Editing a minibinder against a bacterial RelE/StbE toxin

The target was a bacterial addiction module toxin of the RelE/StbE family.

Target sequence: MLEPIYKTKFKKDLKLMEKRGKSIDKLKTVIRQLIEEKPLEAKYSDHPLKGNYADTRECHIEPDWLLVYLVKGDSITFVRTGSHSDLFK

Starting binder sequence: QPVTPPEEGMVPDERTAHRLQRAAVRAYENGGSDELIERLLRIAEEYAAKPGVSLVYKLPVMIALDILRAARRQQ

Nothing was measured at the bench; all structures and effects on binding are a model's predictions.

The first design put isoleucine in place of the binder's Arg22 and Tyr28, and tryptophan in place of Leu59. Computed binding was far weaker than at the start. Trp59 reached additional target residues, but Ile22 could not keep the salt bridge to target Glu3, and hydrogen bonds to target Met1 and Glu18 disappeared elsewhere. The extra packing apparently did not repay these losses. The starting sequence remained the working design.

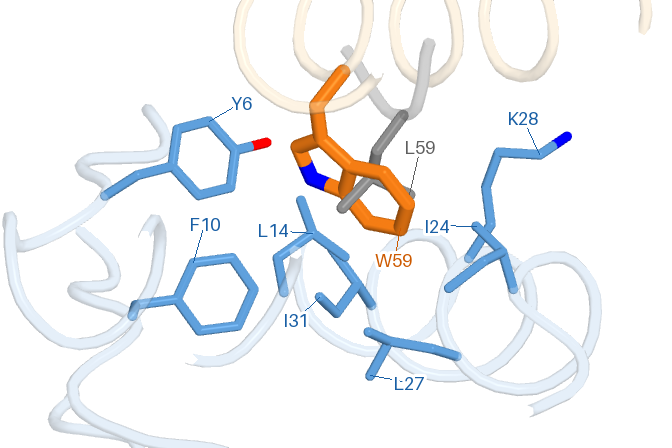
Tryptophan (new side chain, orange) in place of Leu59 (old, gray), with target residues including Tyr6, Leu14, Ile24 and Ile31 (blue). These views use one predicted model apiece and draw its polar contacts as dashes; only those that persist from model to model count as bonds in the text.

Isoleucine in place of Val56, with tryptophan in place of Met62, yielded a much looser predicted binder. Ile56 lost target Leu14, while Trp62 only grazed target Lys28, where methionine had packed against both Ile24 and Lys28. Binder Leu59 also lost packing, suggesting that the larger side chains unsettled the binder's third helix.

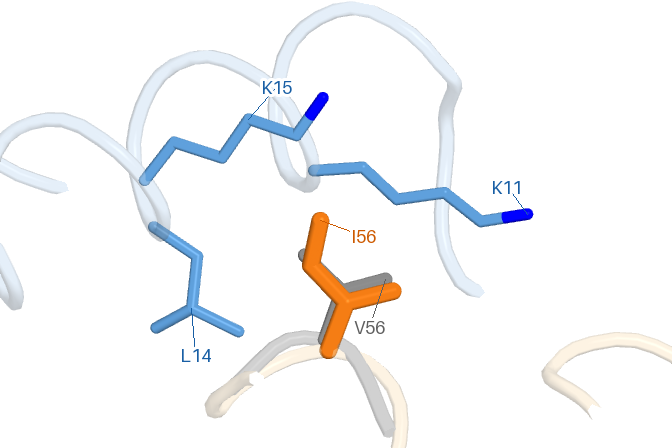
Isoleucine in place of Val56, with target Lys11, Leu14 and Lys15.

Alanine in place of Val56 and asparagine in place of Asp66 were modeled next, and appeared to impair binding severely. Valine had rested against target Lys11, Leu14 and Lys15, and aspartate had formed salt bridges with target Lys28 and Arg32. The variant could not be placed reliably, so lost packing and lost charge are only plausible explanations.

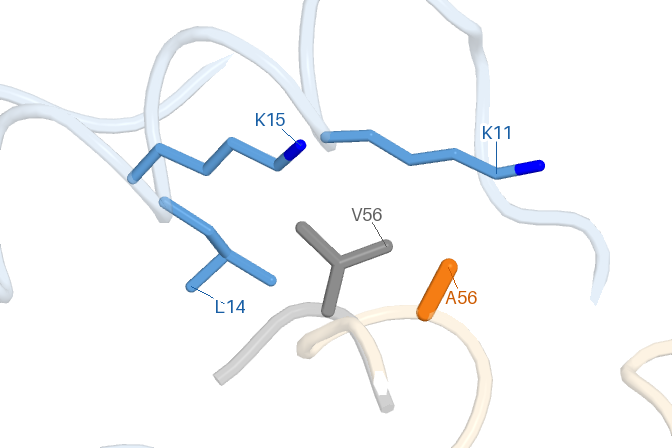
Alanine in place of Val56, with target Lys11, Leu14 and Lys15.

Aspartate in place of Glu29, methionine in place of Pro60 and glutamate in place of Ala70 were together predicted to enhance affinity. Asp29 kept the hydrogen bond to the backbone of target Met1, and Glu70 merely brushed target Arg32. Met60 packed against target Tyr6, whereas proline had made no lasting contact. Binder Val56 also shifted onto Tyr6, and binder His18 gained a hydrogen bond to the backbone of target Pro4. Flexible, nonpolar methionine suits an aromatic ring, though its contribution was not isolated. All three edits entered the working design.

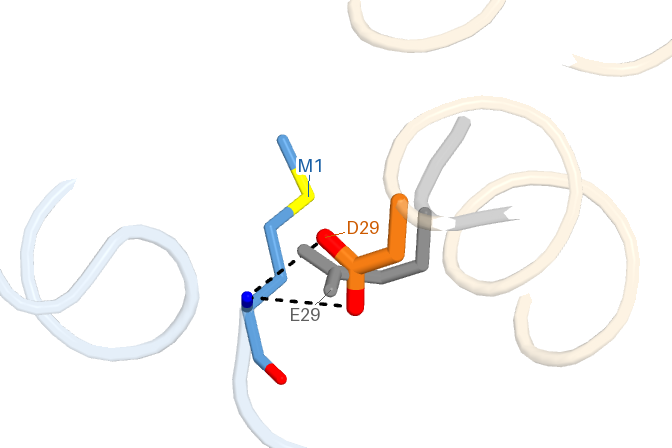
Aspartate in place of Glu29, with target Met1.

With threonine in place of Val11, glutamate in place of Asp29 and proline in place of Met60, the binder was expected to grip more loosely than the working design. Position 11 stayed clear of the target, and Glu29 held target Met1 as aspartate had. Positions 56 and 60, however, both let go of target Tyr6, further suggesting that covering this ring mattered.

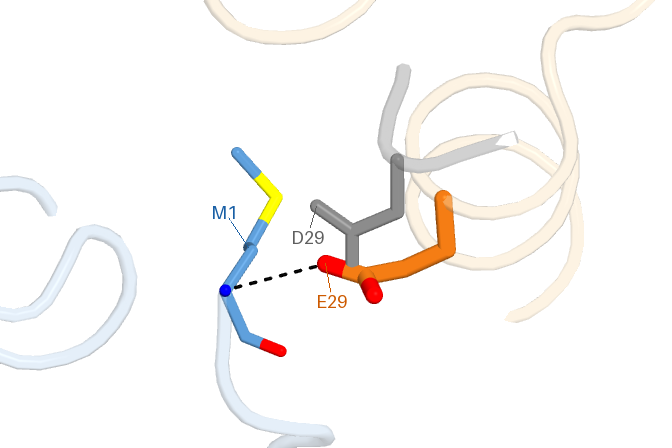
Glutamate in place of Asp29, with target Met1.

Lysine in place of Glu14, asparagine in place of Ile63 and alanine in place of Glu70 gave a far worse prediction, with no dependable bound arrangement. Glu14 had paired with target Lys11, and Ile63 had lain against target Lys28, Ile31 and Ile35. Either charge repulsion or a polar amide on that nonpolar patch could have been costly.

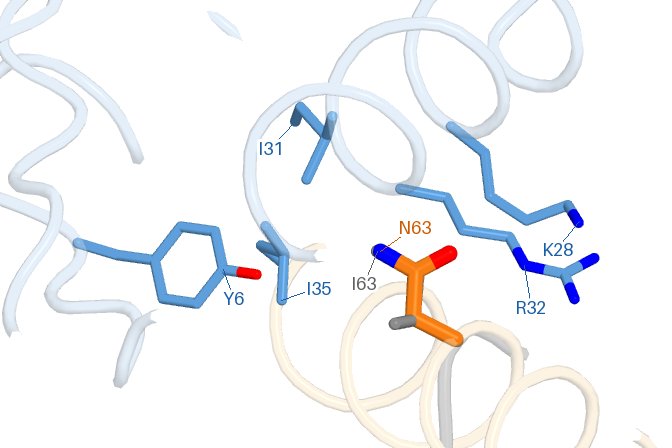
Asparagine in place of Ile63, with target residues including Lys28, Ile31 and Ile35.

Computed against the working design, isoleucine in place of Val3 and leucine in place of Gln21 were unfavorable for binding. Position 3 had no persistent target contact in either form. Leu21 still packed against target Pro4 and Tyr6 but lacked glutamine's hydrogen bond to Tyr6, the likeliest reason for the decline.

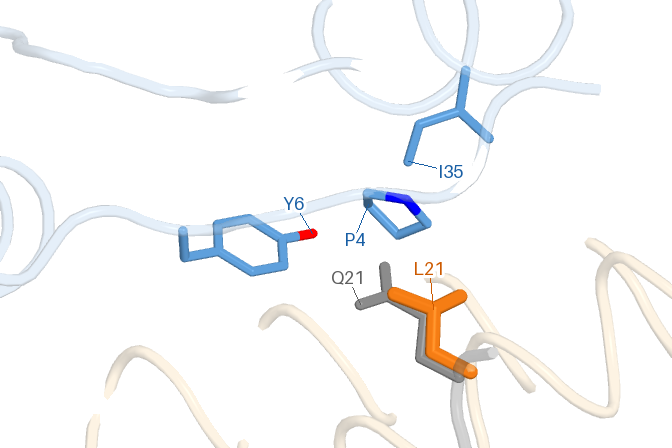
Leucine in place of Gln21, with target Pro4, Tyr6 and Ile35.

Asparagine in place of His18, lysine in place of Arg22 and valine in place of Ile67 produced a much weaker binder in the model. Val67 still met target Met1, but Asn18 gave up histidine's hold on target Pro4 and Tyr6. Lys22, although positive, did not reproduce the salt bridge to target Glu3, and binder Arg26 lost its bridge there too. Conserving charge did not conserve the interaction.

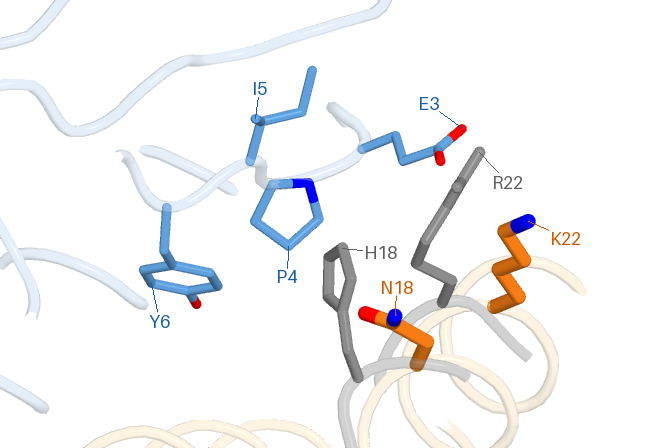
Asparagine in place of His18 and lysine in place of Arg22, with target Glu3, Pro4, Ile5 and Tyr6.

The next design had isoleucine in place of Val25 and arginine in place of Asp34, and its modeled binding improved. Ile25 retained valine's contact with target Met1 and also reached Pro4, while position 34 stayed off the interface. The extra carbon probably filled nonpolar space, although an indirect effect of Arg34 could not be excluded. Both edits were carried into the working design.

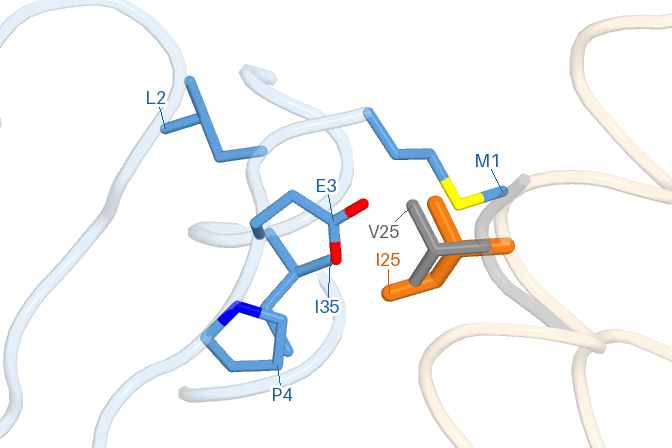
Isoleucine in place of Val25, with target residues including Met1 and Pro4.

Methionine in place of Gln21, threonine in place of Ile25 and lysine in place of Leu59 were predicted to reduce affinity sharply. No trustworthy complex emerged to show why. The edits removed a hydrogen-bond partner of target Tyr6, set a polar group by target Met1 and Pro4, and put a positive charge where leucine had touched target Phe10 and Lys28.

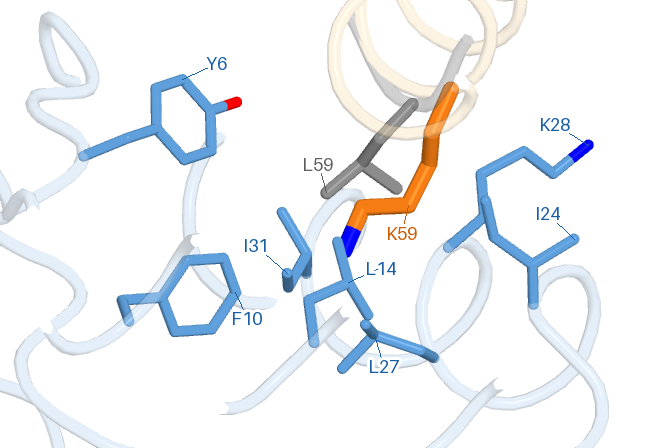
Lysine in place of Leu59, laid onto the earlier design's pose, with target residues including Phe10, Leu27 and Lys28.

Given phenylalanine in place of His18, lysine in place of Asp29 and glutamate in place of Asp66, the binder was expected to hold about as tightly as before. Glu66 preserved the salt bridges to target Lys28 and Arg32. Hydrogen bonds to the target backbone at Met1 and Pro4 were lost, as was binder Arg22's salt bridge, but new contacts from binder Pro6 to target Ile5 and binder Gly9 to target Lys11 may have compensated. The edits were not kept.

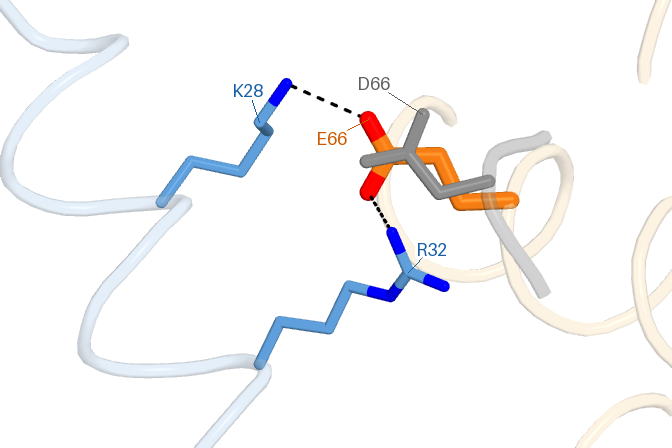
Glutamate in place of Asp66, with target Lys28 and Arg32.

For glutamate in place of Arg26 and arginine in place of Val56, the prediction was far worse. Position 26 lost a marginal contact with target Glu3. Arg56 kept valine's packing partners and added hydrogen bonds to the target backbone at Tyr6 and Lys7, but brought its charge close to target Lys11. Repulsion may have outweighed the new contacts.

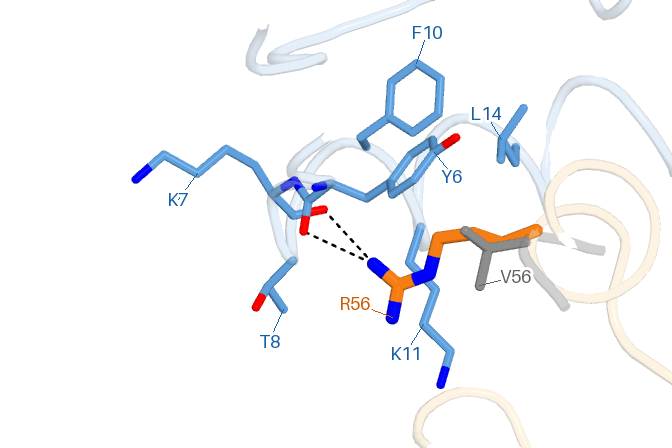
Arginine in place of Val56, with target residues including Tyr6, Lys7 and Lys11.

Lysine in place of Leu65 and glutamate in place of Asp66 left computed binding about level. Position 65 did not engage the target, and Glu66 again paired with target Lys28 and Arg32, suggesting that negative charge mattered more here than length. The working design was unchanged.

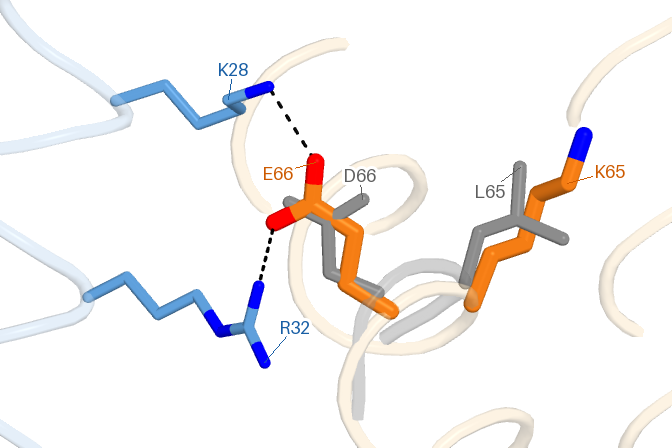
Glutamate in place of Asp66 and lysine in place of Leu65, with target Lys28 and Arg32.

Tyrosine in place of Glu14, serine in place of Gln21 and leucine in place of Ile25 yielded a far looser predicted complex. Tyr14 traded the salt bridge to target Lys11 for a hydrogen bond and packing, and the short Ser21 no longer reached target Tyr6. Binder His18 also lost its hydrogen bond to target Pro4. Since Leu25 kept isoleucine's partners, the polar losses seemed the likelier cause.

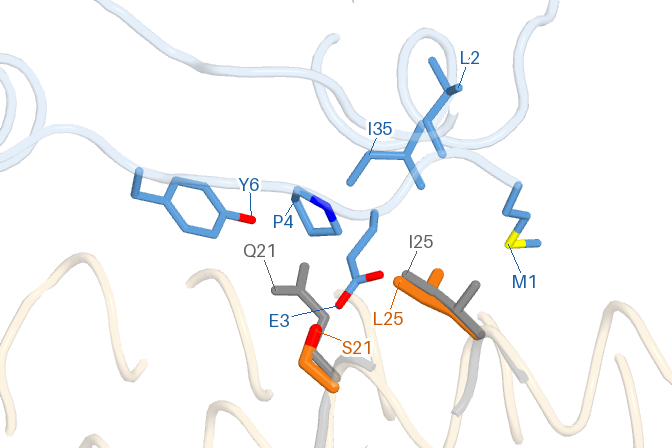
Leucine in place of Ile25 and serine in place of Gln21, with target residues including Met1, Pro4 and Tyr6.

When tyrosine in place of Gln21, leucine in place of Tyr28 and glutamate in place of Asp29 were modeled, binding appeared greatly impaired. Tyr21 left target Tyr6 for Ile35 and the backbone of Leu2, and Leu28 retained little of tyrosine's packing against target Met1. Binder His18 and Ile25 lost interactions with target Pro4, as though the bulky ring had displaced its neighbors.

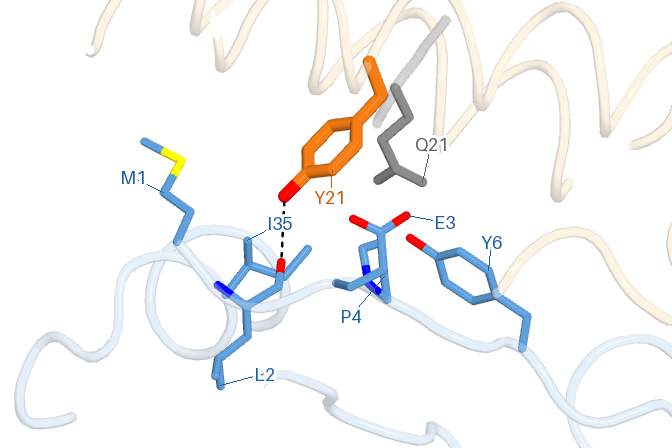
Tyrosine in place of Gln21, with target residues including Leu2, Pro4, Tyr6 and Ile35.

Aspartate in place of Arg22 and tyrosine in place of Met62 were predicted to lower affinity. Asp22 removed the salt bridge to target Glu3, and Tyr62 only skimmed target Lys28, against which methionine had packed. Either change could account for the loss, and neither was kept.

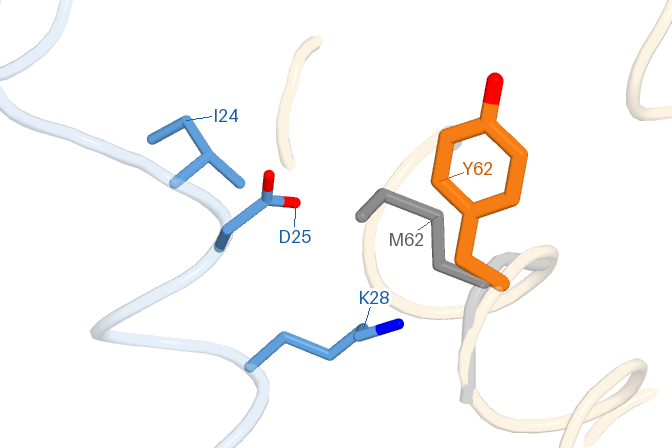
Tyrosine in place of Met62, with target Ile24, Asp25 and Lys28.

The best design overall therefore carried Ile25, Asp29, Arg34, Met60 and Glu70. It was predicted to bind far better than the starting sequence, with a confidently modeled interface.

Final binder sequence: QPVTPPEEGMVPDERTAHRLQRAAIRAYDNGGSRELIERLLRIAEEYAAKPGVSLVYKLMVMIALDILREARRQQ

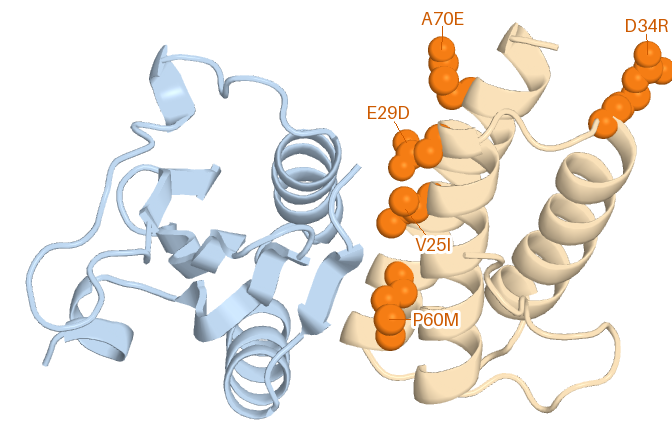
The final complex, with the target pale blue, the binder pale orange and side chains that differ from the start as orange spheres.

The predictions favor a binder whose first helix follows the target's N-terminal stretch. There, binder Gln21 supplies a hydrogen bond to target Tyr6, His18 packs against the same ring, and nonpolar Ile25 covers target Met1 and Pro4, helped at Met1 by Tyr28 and Asp29. Binder Glu14 and Arg22 complement the charges of target Lys11 and Glu3. On the third helix, the predictions favor moderately sized nonpolar side chains: Val56 and Met60 around target Tyr6, and Leu59, Met62 and Ile63 across target Phe10, Lys28, Ile31 and Ile35, flanked by binder Leu55 and Ile67. Either acidic residue at position 66 suits target Lys28 and Arg32.

They disfavor aromatic bulk at binder positions 59 and 62, positive charge at 56 or 59, polar groups at 25 or 63, loss of the acid at 66, and replacement of Gln21 or Arg22. Because every design combined edits, these preferences remain inferences about individual positions.